# Designing a minibinder against Aliarcobacter butzleri serine acetyltransferase

Our target is serine acetyltransferase from Aliarcobacter butzleri: MFKDLLNILRIEKKNYIQDKNLFLVYLIEPRFRVNVYFRLGKYLSTKKNIFAKIYKKYLQNLLMIKYGFHTTFDVQIGIGLRIVHLGGINIHGNAIIGENFTVLDNVSIGQAKRRDGENVPTIGNDVYVGSCSKIVGKIKVGDNVTIGTMTLVNKDVADNQTVVGIPFKVISQ

Our starting binder: MSPKVRRAFNRKKRELDRLIRRRERDRDRGRGVRDIRYYMYDKGNGLYTFKARYRDSNGQTWSYYLFAFV

This is the structural model for those sequences.
């Protein structure tokens, strides 16, 4: 339902600017424009008409080229997506990401082996991913996890952990 | 719970089950799914979050989440 799209966007708008209306935040906050285009693309994926398919492709290209947010609209990202820094974000379409996901620039979430669509991460709620970090392979990241800057996550991360480095180490829990 | 919400919950349980079974089966055969439980949370304004929580063979718990407007 289009009403549900607007409700998602009203929630996500508050990650950026709380005291301005939806349209104004769209105009002045490019990070929120990514949320709008991403959620609109997912909405259009529920439609079967040719105009929806064309516009969905336009949005996918727009997100990739202009905003550095490269994914497909198959990806499951829960409500509350917060983008702190734009650019260089790549998320495999088979990834599963929970609510209140916070992501910075130059983050990759994807497969460790070529052409293995099930070889992608599953990420819980309330996860923060610092700049230049890579989350790869058939791994699980739990809830309330903080992934620091320049961190390679290629093993499971339990709930409430903070991890940093290459190879990563748990620095708090 | 309204009949509409109950039907949504049952649909989401099946969806969560398929999702978990698909992801865990390929990781380690039969290892990663014990004591699975399903939860539903009313977030207001027709928004619901659906959770499946389970335990792997090492005792570690994991959760999967979906949402829907009902």
């Amino acid at each position: 339902m289009f009403k549900d799209l607007l409700n998602i966007l009203r929630i996500e708008k508050k990650n950026y600017i709380q005291d301005k209306n939806l349209f104004l935040v769209y105009l002045i906050e490019p990070r929120f424009r990514v949320n709008v285009y991403f959620r609109l693309g997912k909405y259009l994926s529920t439609k079967k008409n040719i105009f929806a398919k064309i516009y969905k492709k336009y949005l996918q290209n727009l997100l990739m080229i202009k905003y550095g947010f490269h994914t497909t609209f198959d990806v499951q990202i829960g409500i509350g997506l917060r983008i702190v820094h734009l650019g260089g974000i790549n998320i495999h379409g088979n990834a599963i990401i929970g609510e209140n996901f916070t992501v910075l620039d130059n983050v990759s979430i994807g497969q460790a082996k070529r052409r293995d669509g099930e070889n992608v991460p599953t990420i819980g709620n309330d996860v923060y991913v610092g700049s230049c970090s890579k989350i790869v392979g058939k791994i699980k990241v739990g809830d309330n996890v903080t992934i620091g800057t320049m961190t390679l996550v290629n093993k499971d991360v339990a709930d409430n952990q903070t991890v940093v480095g290459i190879p990563f180490k748990v620095i708090s829990q | 719970m309204s009949p509409k919400v109950r039907r949504a919950f049952n649909r989401k349980k099946r969806e969560l089950d398929r999702l978990i079974r698909r992801r865990e089966r390929d990781r380690d055969r039969g290892r990663g799914v014990r004591d699975i439980r399903y939860y539903m949370y009313d977030k207001g304004n027709g928004l619901y979050t659906f959770k499946a929580r389970y335990r792997d063979s090492n005792g570690q718990t994991w959760s999967y989440y979906l949402f829907a407007f009902v």

Every structure and every verdict on binding here comes from computation, not measurement.

## 1. S63V and F69L

We begin on the binder's third strand, where S63 grazes target D143 and F69 packs against target D4, N7 and I8. Introduce S63V and F69L, and what you get is a steep decline in predicted binding. No reliable pose emerges, and we cannot apportion blame between the swaps.

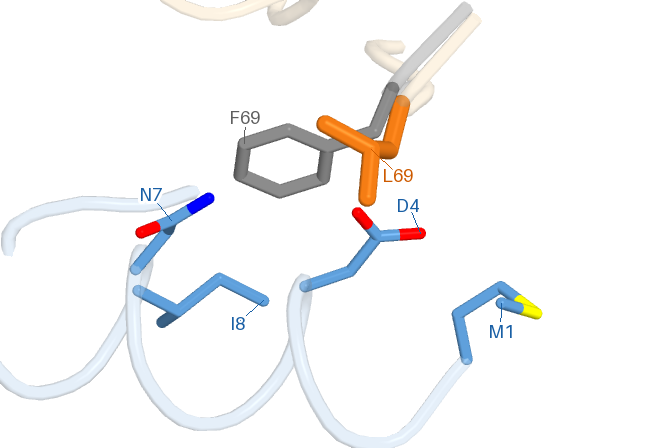
F69L overlaid on the earlier pose near target D4, N7 and I8, with the old side chain gray, the new one orange and target residues blue. Throughout, dashed lines are the polar contacts of just the one model drawn; the text counts only contacts that most of the models share.

## 2. T49I

Binder T49, on the second strand, hydrogen-bonds to target E99 and rests against it. With T49I, predicted affinity falls sharply. The model cannot place the binder with confidence. Isoleucine keeps threonine's branching but lacks its hydroxyl, which the carboxylate probably needs as a partner.

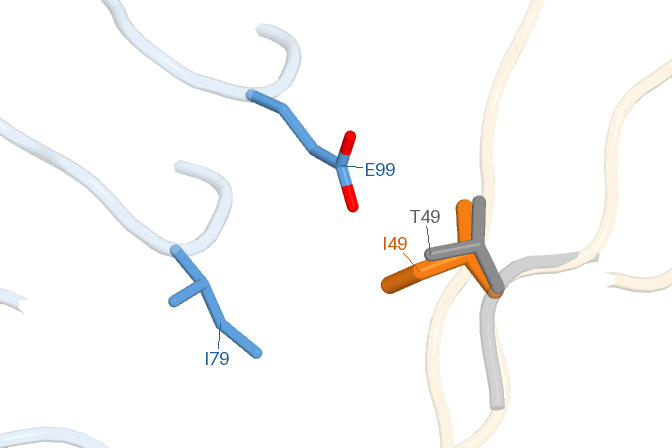
T49I beside target I79 and E99.

## 3. Y64D

On the third strand, binder Y64 lies against target T122. Relative to the current lead, Y64D makes a far poorer predicted binder. The aspartate forms a salt bridge with target K140, but binder R22 loses target E118, and binder R23 loses its hydrogen bond to the backbone of target N94. One new charge pair apparently cannot replace the ring and those helix contacts.

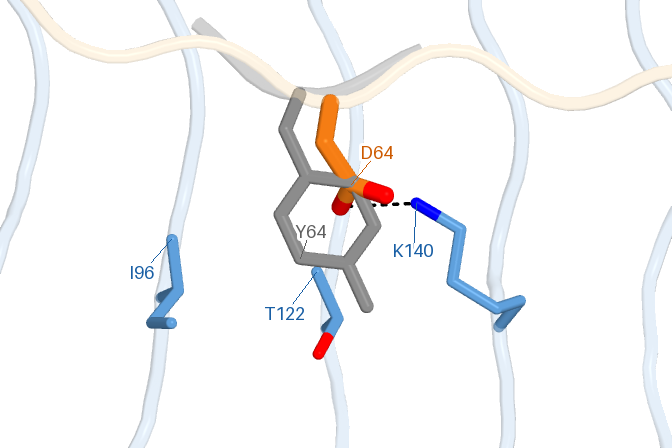
Y64D with target I96, T122 and K140.

## 4. R31N

Binder R31 sits in a loop, without lasting target contact. In this model, R31N appears to leave the binder better at binding, so it becomes the current lead. The asparagine has no steady partner either, so its contacts don't explain the gain. Perhaps shedding positive charge helps a loop near the target's lysines.

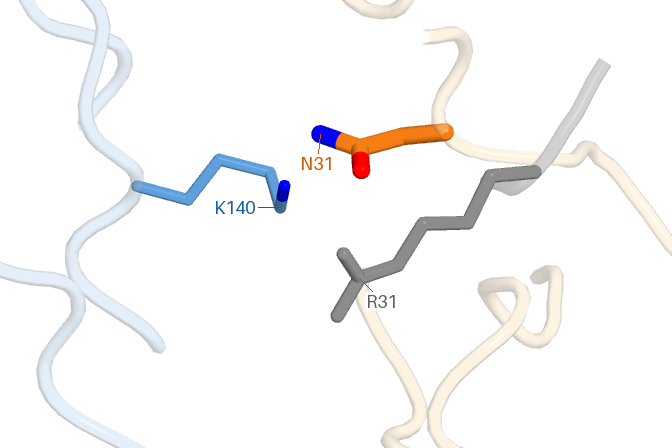
R31N and target K140.

## 5. R22N and K43V

Binder R22, on the helix, packs against target E118 and forms a salt bridge with it; K43, on the first strand, brushes target E99. Introduce R22N and K43V, and predicted binding drops steeply. We get no dependable pose. Each swap removes a positive charge near a target glutamate, so either could be responsible.

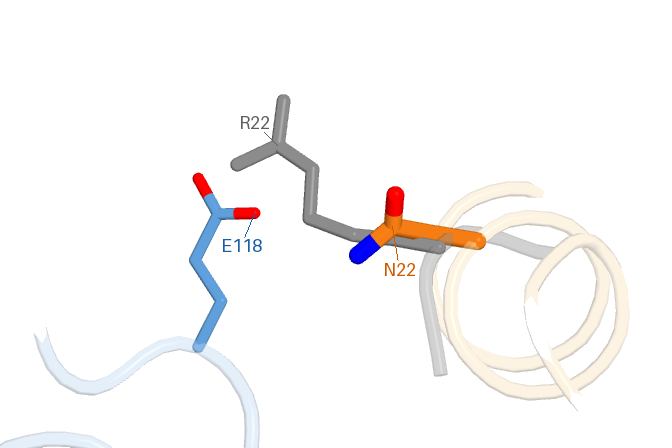
R22N beside target E118.

## 6. E24A

Also on the helix, binder E24 makes a salt bridge with target K140. With E24A, computed affinity plunges. The binder's placement becomes uncertain. Alanine offers neither charge nor reach, which suggests that this pairing helps anchor the helix.

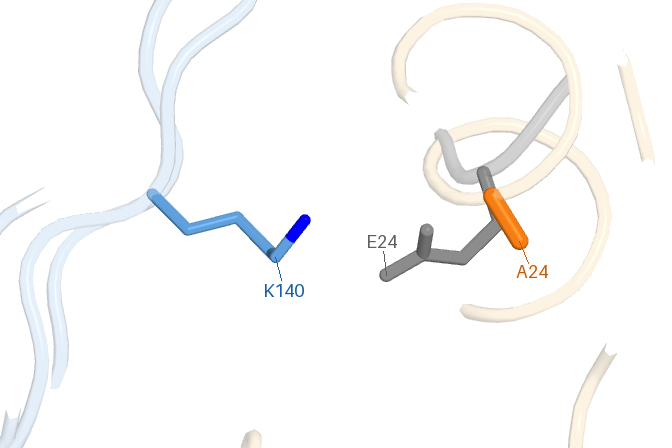
E24A superimposed on the earlier pose, beside target K140.

## 7. F69L

Now we take F69L alone, replacing the ring that lies on target D4, N7 and I8. Against the current lead, this makes a much weaker predicted binder. Leucine keeps only target D4, and new salt bridges elsewhere fail to compensate. Being hydrophobic seems insufficient: this stretch of target helix probably needs the ring's broad face.

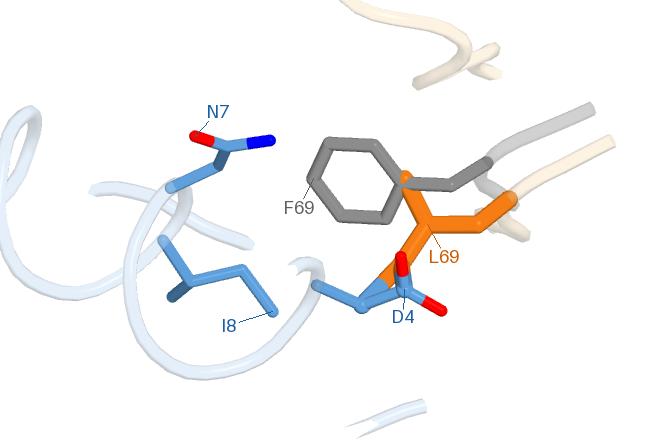
F69L against target D4, N7 and I8.

## 8. K43L

We return to binder K43, which only skims target E99. In this model, K43L appears to leave the binder far worse at binding. No convincing pose remains. So faint a contact hardly explains that, although both replacements here remove a charge that may attract the glutamate from a distance.

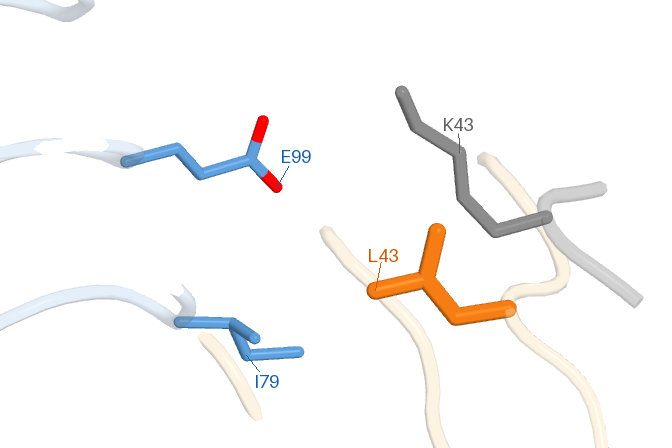
K43L near target I79 and E99.

## 9. D26E and R27M

In the current lead's loop, D26 just reaches target K138, and R27 has no stable contact. Introduce D26E and R27M, and you get essentially no shift in predicted binding, so we keep the current lead. The glutamate grazes target N119 and K138. Methionine packs along target K138, I139 and K140, and adds a backbone hydrogen bond to that K138. But binder R22 loses target E118, so gains and losses may cancel.

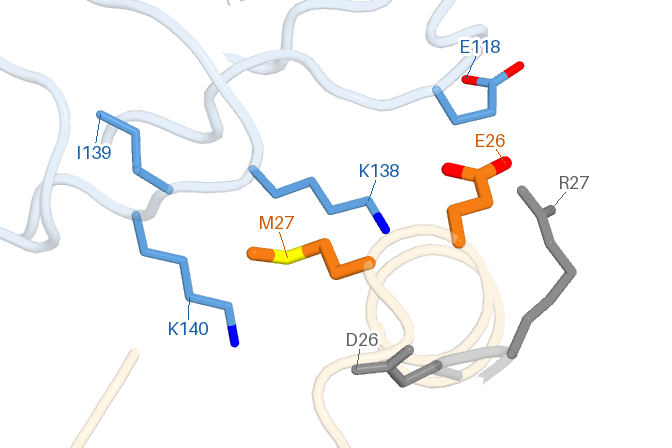
R27M and D26E near target E118, K138, I139 and K140, with the old binder laid onto the new pose.

## 10. R27L and Y65F

Binder R27 still lacks a steady partner, while Y65, on the third strand, packs against target N125 and D143 and hydrogen-bonds to the latter. With R27L and Y65F, modelled affinity falls a long way. The pose is unresolved. Losing tyrosine's hydroxyl is a plausible cause, but we cannot exclude the leucine.

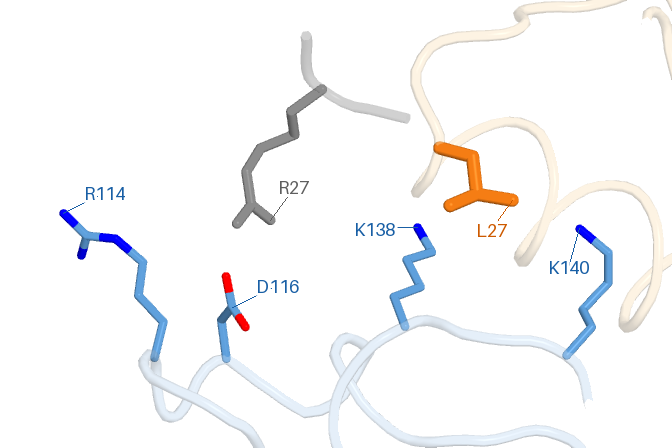
R27L overlaid on the earlier pose, with target R114, D116, K138 and K140.

## 11. S63P and Y64K

Binder S63 lightly touches target D143, and its neighbor Y64 rests on target T122. Relative to the current lead, S63P with Y64K gives a far poorer predicted binder. There is no trustworthy pose to inspect. Proline tends to disrupt strands, and lysine replaces a ring with positive charge near target K140; either could hurt.

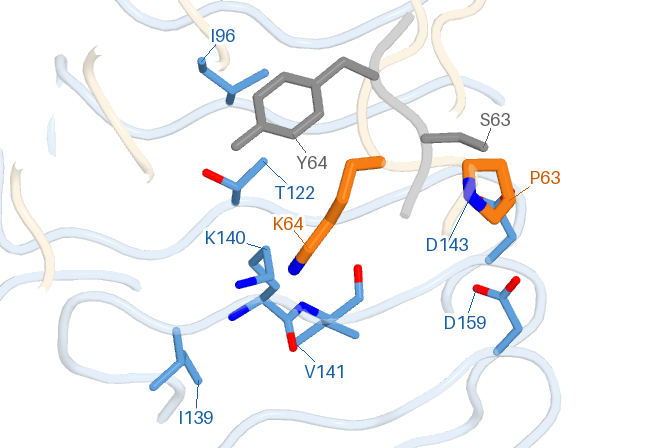
Y64K and S63P superimposed on the earlier pose, near target T122, K140 and D143.

## 12. Y54E and F69Y

Binder Y54, on the second strand, grazes target K140, while F69 covers target D4, N7 and I8. In this model, Y54E with F69Y appears to leave the binder much worse at binding. It finds no settled position. A hydroxyl might suit the surface around target I8 poorly, but the glutamate could equally be the cause.

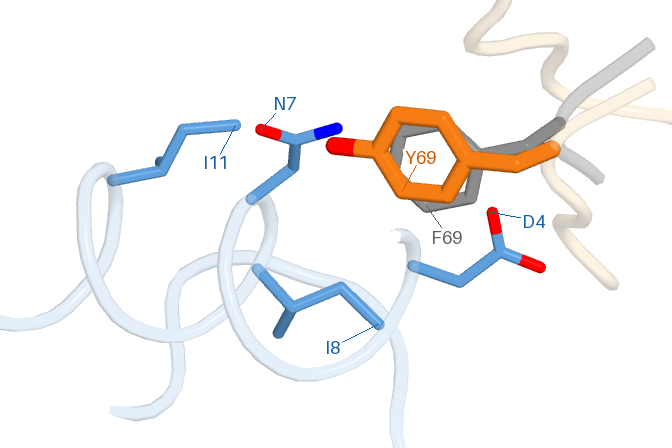
F69Y beside target D4, N7, I8 and I11.

## 13. W62F and Y65H

On the third strand, binder W62 spans target K140, G142, D156, V157 and A158, and Y65 engages target N125 and D143. Introduce W62F and Y65H, and you get a large decline in predicted binding. Histidine hydrogen-bonds to both of tyrosine's partners, but phenylalanine retains only target K140 and D156. The smaller footprint at 62 is the likelier cause, though it isn't tested alone.

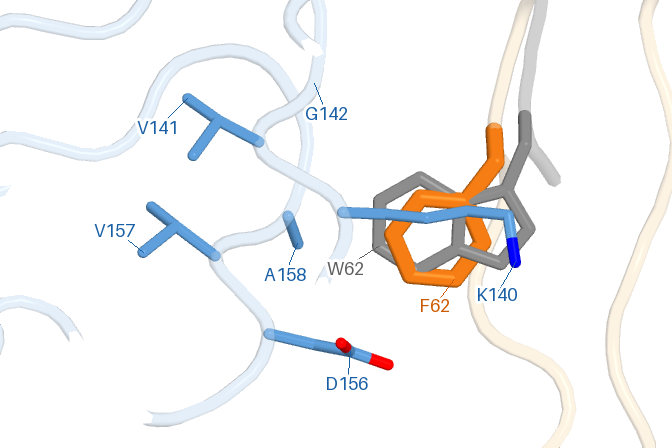
W62F with target K140, G142, D156, V157 and A158.

## 14. L19I and R27D

Binder L19, on the helix, packs against target I96, and R27 holds no regular contact. With L19I and R27D, predicted affinity rises, and both swaps join the current lead. Isoleucine only brushes target Q76 and I96, and aspartate skims target K138 and K140. Meanwhile, binder R29 gains a salt bridge with target D156. Negative charge plausibly suits those lysines, but we cannot credit either swap alone.

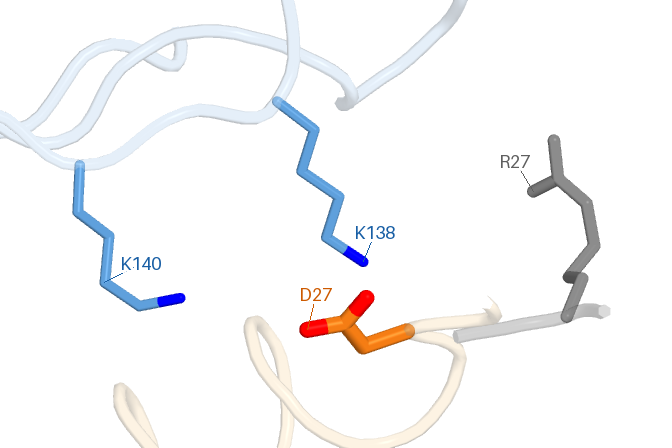
R27D near target K138 and K140, with the old binder placed on the new pose.

## 15. M40A and L66Q

Binder M40, on the first strand, makes no lasting target contact; L66, on the third, grazes target Q76 and E99. Relative to the current lead, M40A with L66Q makes a better predicted binder, and we carry both forward. Glutamine hydrogen-bonds to target Q76, and binder F69 now also reaches target I11 and I79. An amide likely suits these polar neighbors better than leucine, although the alanine, still out of contact, may help indirectly.

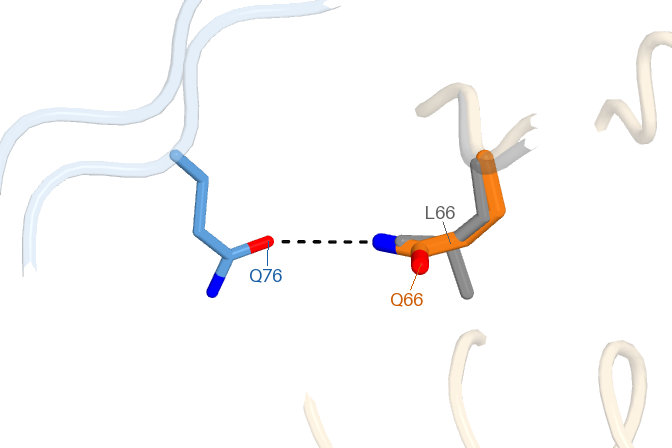
L66Q beside target Q76.

## 16. L47I and F69V

Binder L47, on the second strand, packs on target I79, while F69 now covers target D4, N7, I8, I11 and I79. In this model, L47I with F69V appears to leave the binder far worse at binding. Isoleucine adds target N7 and I8, but valine keeps only target D4 and I8. This echoes F69L and suggests that the ring is hard to replace, though L47I may contribute.

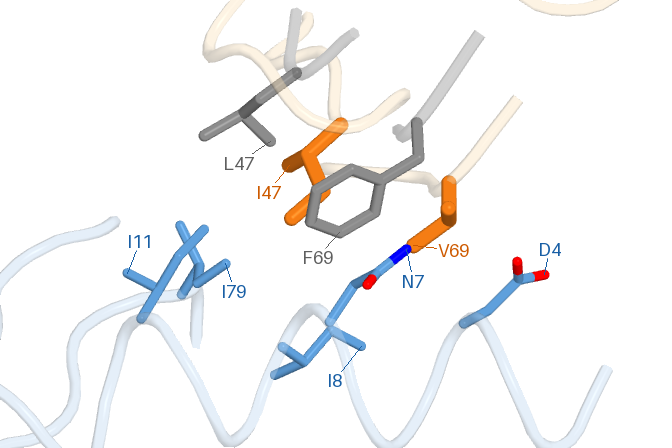
F69V and L47I with target D4, N7, I8, I11 and I79.

## 17. I19V and F67Y

Binder I19 lightly contacts target Q76 and I96, and F67, on the third strand, packs against target I8, G78 and I79. Introduce I19V and F67Y, and predicted binding declines sharply. Tyrosine keeps the same partners and valine packs on target I96, but binder R23 and Y64 both lose that residue. The hydroxyl may sit badly on a nonpolar patch, or the helix may shift; these contacts don't settle it.

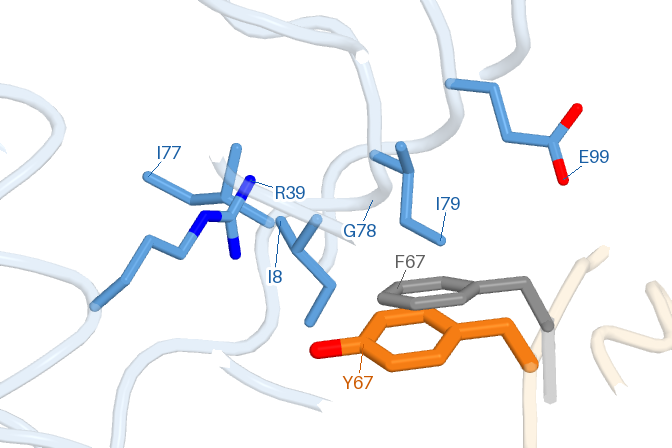
F67Y against target I8, G78 and I79.

## What this target wants

The best design is variant 15, carrying L19I, R27D, R31N, M40A and L66Q, with a confidently modelled interface and far better predicted binding than the start: MSPKVRRAFNRKKRELDRIIRRRERDDDRGNGVRDIRYYAYDKGNGLYTFKARYRDSNGQTWSYYQFAFV

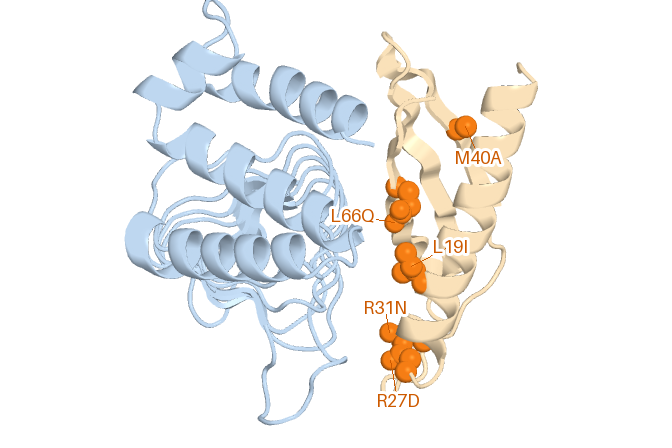
The final complex, with the target pale blue, the binder pale orange and side chains changed from the start as orange spheres.

The predictions favor large rings along the binder's third strand: tryptophan at 62 across target K140, G142 and D156 to A158, tyrosine at 64 on target I96 and T122, and tyrosine at 65 by target D143. Phenylalanines at 67 and 69, with leucine at 47, cover the hydrophobic patch around target I8 and I79.

Around these, they favor matched polar partners: binder T49 with target E99, binder Q66 with target Q76, binder R22 with target E118, and binder E24 with target K140. Binder R23 hydrogen-bonds to the target's backbone and T122, and binder R29 pairs with target D156. Less positive charge in the loop, at 27 and 31, accompanies both of the other gains.

They argue against shrinking the rings, putting charge at 64, or placing nonpolar side chains at 24, 43 or 49. Adding hydroxyls at 67 or 69 also fares badly, though only paired swaps test this. And a new contact alone is no promise of better predicted binding, since others can be lost in exchange.